Sequence variants of a minibinder against a fungal UBC core domain

The target is a UBC core domain-containing protein from Agaricomycetes.

Target sequence: MTHWNGTIIGPGQTVHENRIYSLRIDCGETYPDDPPTVRFISRVNLPFVNQSNGVVERSKLNVLVNWTRSESIETLLVSIRREMASFNNRKLPQPPEGSTF

Starting binder sequence: SLYERARAFRDEQAENVFKPRPEGGPGDPDANRARAALYRRFRRQARALLREVEAFYRAHPGDRHHRQFRGFIRFLRQLIETLRFQIRLLLQ

Every structure and outcome described here is a model prediction, not an experimental result.

The first mutant carries Q78R, which is predicted to leave the strength of the interaction about the same. In the starting design, Q78 on the binder's third helix lies against target I20 and hydrogen-bonds to target E97 and the backbone of target N18. Arginine gives up the N18 and I20 contacts but forms a salt bridge with E97, apparently an even exchange. The starting design remains the parent.

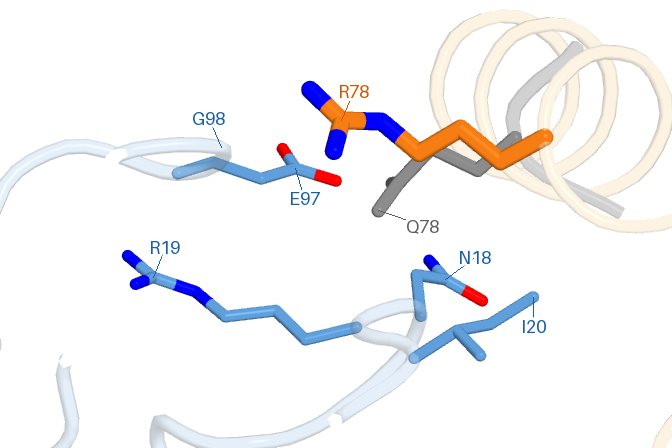
Q78R beside target N18, R19, I20, E97 and G98, with the old side chain in gray, the new one in orange and target residues in blue. Dashes in these pictures mark polar contacts in a single prediction; the discussion ignores those that don't recur across predictions.

According to the prediction, the E23G/N32D/Q78R mutant binds much as the parent does. E23, in a binder loop, pairs its backbone with target H3 and forms a salt bridge with target R24, whereas glycine only grazes target T2 and W4. Binder position 32, on the second helix, makes no lasting contact either way, and R78 again pairs with target E97. The binder shifts, gaining a backbone hydrogen bond from A14 to target R81 and losing the contact between L79 and target I20. Gains and losses may cancel, and the mutations are not kept.

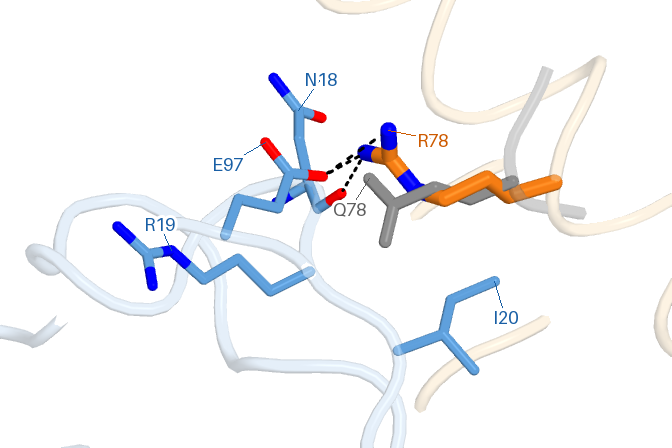
Q78R within the triple mutant, with target N18, R19, I20 and E97.

In the model, F75V appears to compromise binding. F75, on the binder's third helix, rests against target I9, N18 and I20. Valine reaches the same residues, but binder L79 loses its contact with I20. The smaller side chain probably covers this largely hydrophobic patch less completely than the aromatic ring, and F75 is retained.

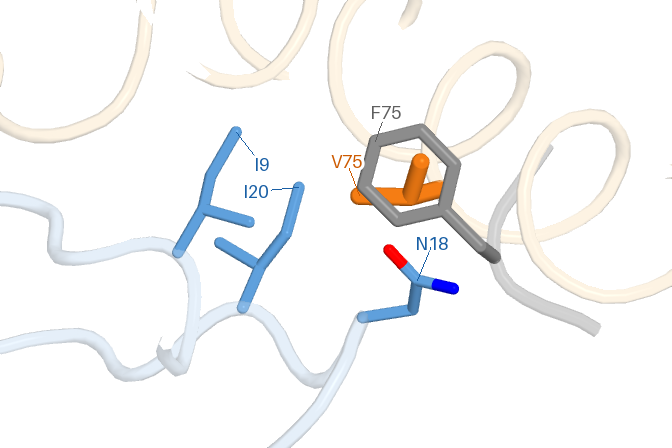
F75V with target I9, N18 and I20.

Predicted affinity following F18I turns out higher. On the binder's first helix, phenylalanine lies against T7 in a target strand, while isoleucine meets L77 and V78 on a target helix. These aliphatic residues plausibly offer a better nonpolar surface than the small, partly polar threonine. The F18I mutant becomes the parent.

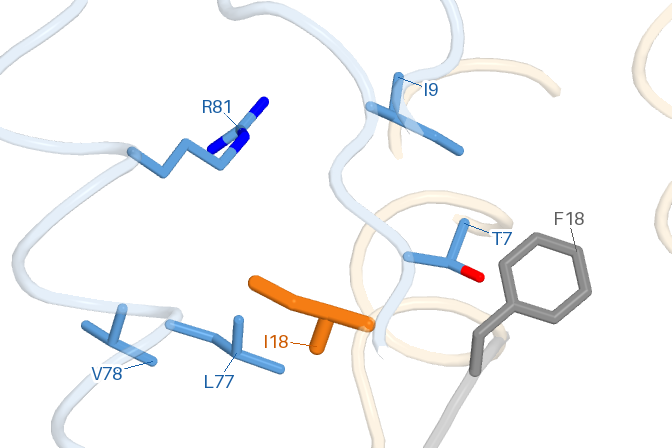
F18I with target T7, I9, L77, V78 and R81.

The computed effect of A14I/V17T/F85Q is to weaken the interaction. On the binder's first helix, I14 keeps alanine's contact with target I9 and adds R81, while T17 keeps valine's contact with I9 but loses T7. On the third helix, Q85 gives up a faint contact with target N5. Elsewhere, binder Q78 gains a hydrogen bond to the backbone of target I20, and binder R10 no longer rests against target E17. Crowding at position 14 or polarity at 17 could be responsible, but the effects cannot be separated, and the parent stands.

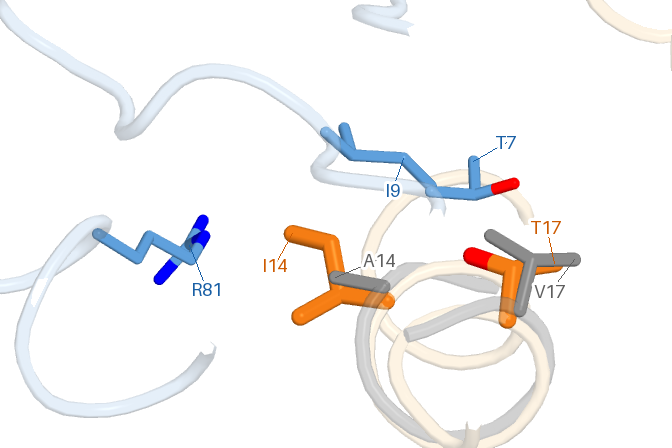
A14I and V17T with target T7, I9 and R81.

The Q78I mutant is predicted to bind far worse than the parent. Isoleucine preserves the contact with target I20 but cannot make glutamine's hydrogen bond to target E97. Since arginine is tolerated here in the starting design, the site seems to prefer a long side chain with a polar tip. Q78 stays.

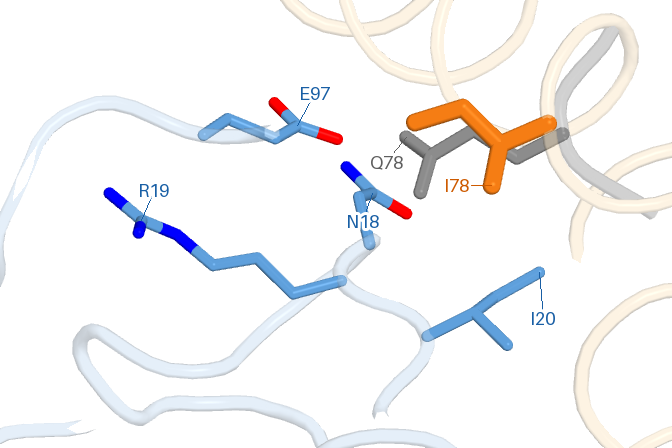
Q78I with target N18, R19, I20 and E97.

As modelled, R74F appears to be neutral. R74, on the binder's third helix, forms a salt bridge with target E97. Phenylalanine simply lies against that residue, and the hydrogen bond from binder Q78 to E97 disappears too. Either the ring's contact compensates or these polar bonds contribute little, so the missing hydrogen bond may not fully explain Q78I. The parent is unchanged.

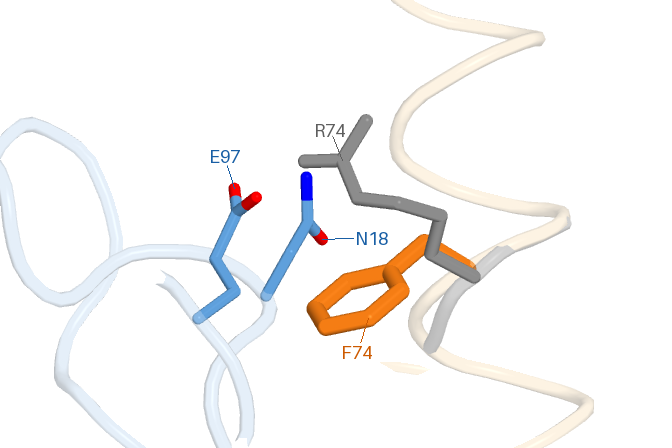
R74F with target N18 and E97.

Computed affinity following P20M/F75Q/L89S is far lower. In the parent, loop residue P20 sits against target I73 and E74, F75 covers target I9, N18 and I20, and L89 on the third helix brushes target N5. The mutant cannot be placed reliably on the target, so its contacts are unknown. Losing the aromatic ring is a plausible cause given F75V, although removing a loop-stiffening proline may also matter. None of the mutations is carried forward.

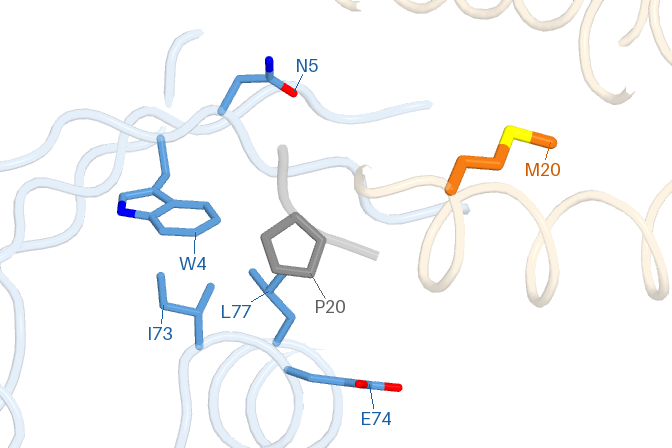
P20M, with the mutant laid onto the parent's pose, beside target W4, N5, I73, E74 and L77.

Q78V is expected to weaken the interaction greatly. Like isoleucine, valine touches target I20 and offers target E97 no polar partner. Both residues also branch close to the backbone, which suits a helix less well than the chains of glutamine or arginine. Shape and polarity may therefore both count, and the parent keeps Q78.

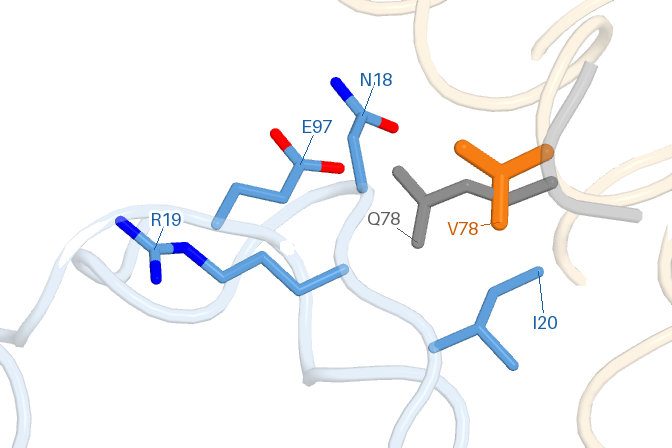
Q78V with target N18, R19, I20 and E97.

According to the prediction, the I18R mutant binds about as well as the parent. Isoleucine contacts target L77 and V78, whereas arginine keeps V78, loses L77 and reaches target E74 to form a salt bridge. Both engage the target helix, which may matter more than whether the contact is nonpolar or charged. I18 is retained.

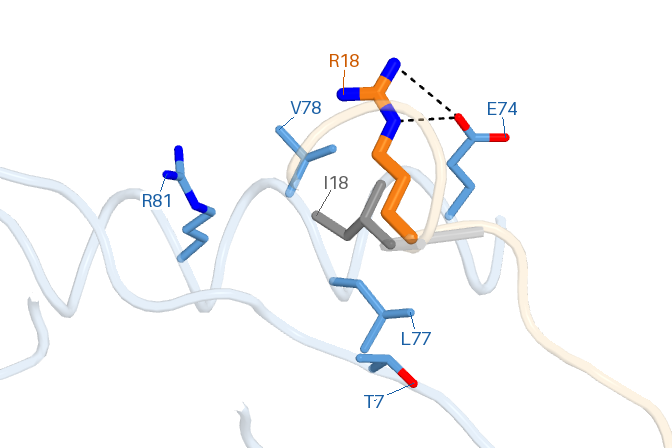
I18R with target T7, E74, L77, V78 and R81.

In the model, E23Q/R74H/L89K appears to make little difference to binding. Binder Q23 keeps the backbone hydrogen bond with target H3, and although the salt bridge with target R24 is gone, it still touches R24 and gains a hydrogen bond to N5. Binder H74 replaces the salt bridge to target E97 with a hydrogen bond, and K89 loses leucine's marginal contact with target N5. Uncharged polar contacts seem able to stand in for both ion pairs. The parent stays as it is.

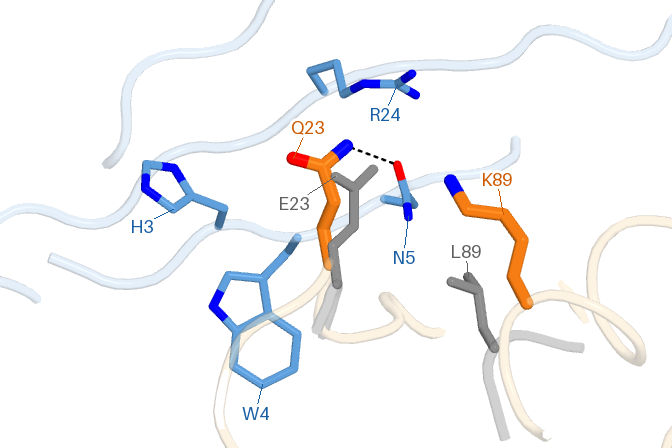
E23Q and L89K with target H3, W4, N5 and R24.

Predicted affinity following R10Q/A14Y/L89K turns out far lower. On the parent's first helix, R10 forms a salt bridge with target E17 and a hydrogen bond with target N18, and A14 sits against target I9. The model finds no dependable placement for the mutant. Because L89K is tolerated in the preceding combination, the lost charge at position 10 or the bulk of tyrosine at 14 is the likelier cause, though neither is tested alone. The mutant is set aside.

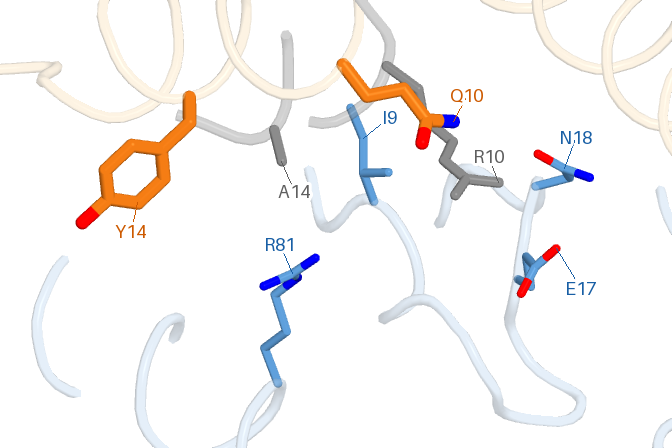
R10Q and A14Y, with the mutant laid onto the parent's pose, beside target I9, E17, N18 and R81.

The modelled effect of R74P/L79I/F85W is a much weaker interaction. All three positions lie on the binder's third helix. P74 loses contact with target E97, while I79 still meets target I20 and W85, like phenylalanine, only skims target N5. Binder I18 gains a contact with target I8. Since phenylalanine and histidine at position 74 forgo the salt bridge without evident cost, distortion of the helix by proline is a more plausible explanation, although the other two mutations may contribute. The parent is kept.

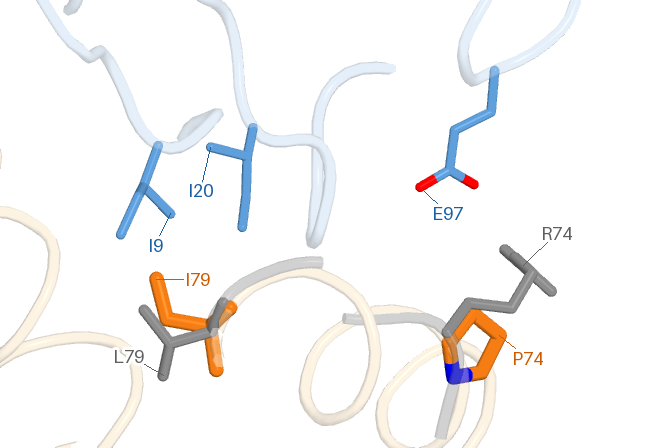
L79I and R74P with target I9, I20 and E97.

The L89M mutant is predicted to bind much like the parent. Near the end of the binder's third helix, leucine and methionine each make only glancing contact with target N5, so the exchange presumably has little to alter. It is not carried forward.

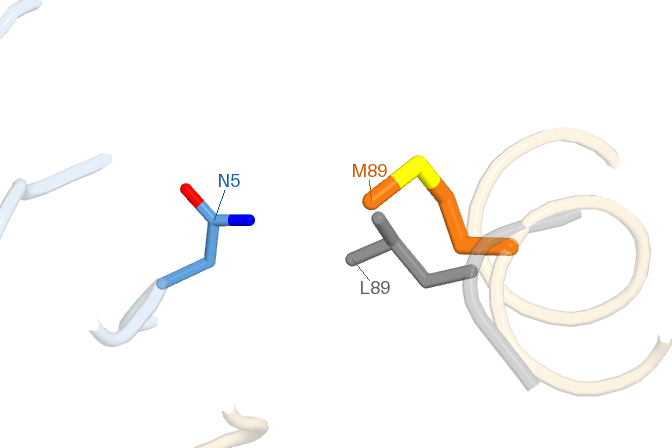
L89M with target N5.

As modelled, Q13Y appears to boost binding. Q13, on the binder's first helix, scarcely reaches target I9, whereas tyrosine settles against it. The ring probably buries more of this hydrophobic strand residue. The Q13Y mutant becomes the parent.

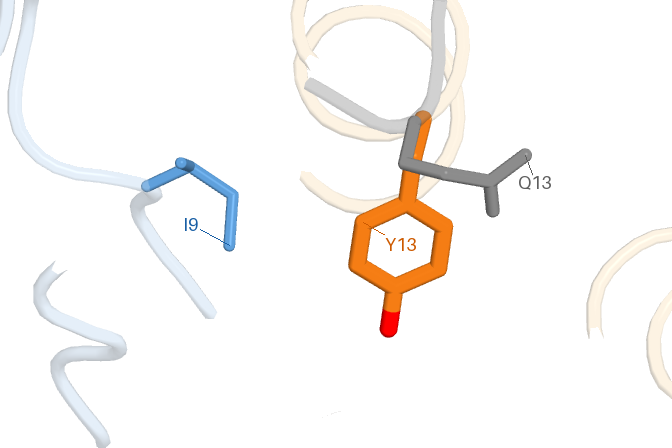
Q13Y with target I9.

Computed affinity following Y13Q/V17L/R21V turns out higher. Binder position 13 reverts to glutamine and again hardly reaches target I9. L17 contacts target T7, where valine touched both T7 and I9, and V21 in the loop keeps arginine's backbone hydrogen bond with target N5. The added contacts lie elsewhere: binder I18 gains target E74 while losing a contact with R81, binder Q78 hydrogen-bonds to the backbone of target N18, and binder L79 meets target I20. Contacts at the mutated positions do not explain the improvement, which may reflect better seating of the whole binder and cannot be assigned to one mutation. This mutant is kept.

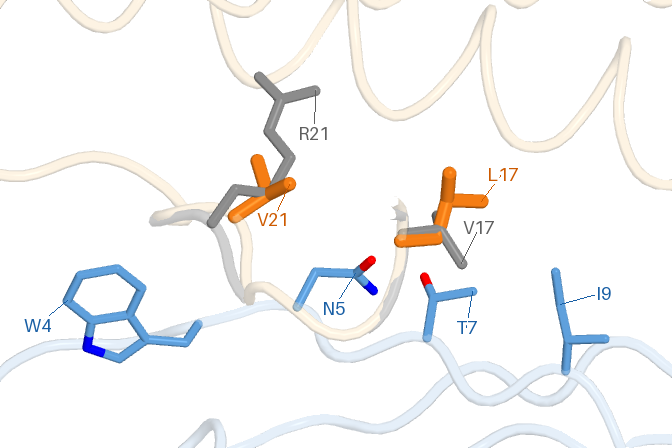
R21V and V17L with target W4, N5, T7 and I9.

This last mutant is the best of the series. It differs from the starting design by V17L/F18I/R21V, is predicted to bind far better, and has a confidently modelled interface.

Final binder sequence: SLYERARAFRDEQAENLIKPVPEGGPGDPDANRARAALYRRFRRQARALLREVEAFYRAHPGDRHHRQFRGFIRFLRQLIETLRFQIRLLLQ

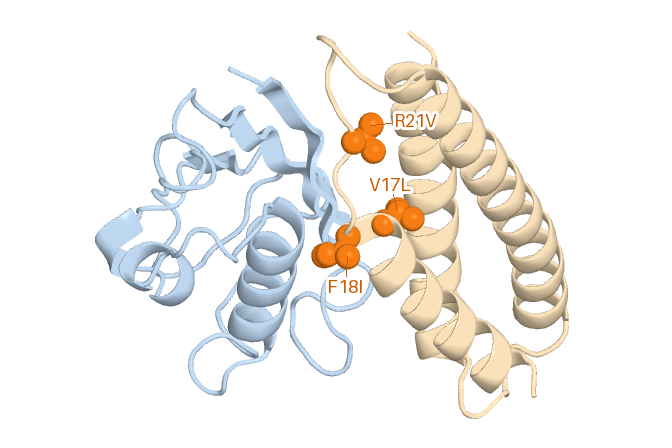
The final complex, with the target in pale blue, the binder in pale orange and the side chains that differ from the start as orange spheres.

Taken together, the predictions favor a binder that covers two nonpolar areas of the target. Over the strand residues I9 and I20, they prefer phenylalanine to valine at binder position 75, supported by A14 and L79. Against the target helix bearing E74, L77 and V78, they prefer isoleucine to phenylalanine at binder position 18, with arginine serving about equally well. Tyrosine at binder position 13 helps on its own, but L17 and V21 together with Q13 do better. The binder loop from P20 to E23 lies along target W4 and makes backbone hydrogen bonds to target H3 and N5, and the charge at position 23 appears dispensable.

Among the polar positions, the predictions favor a long hydrogen-bond donor, glutamine or arginine, at binder position 78 near target E97, and the best design retains R10 against target E17 and N18. Binder position 74 accepts arginine, histidine or phenylalanine, and position 89 tolerates methionine and, in one combination, lysine. The clearest things to avoid are isoleucine or valine at 78 and a small side chain at 75. On the weaker evidence of combined mutations, the predictions also disfavor proline within the third helix, a polar residue at 75, bulk at 14 and loss of the arginine at 10.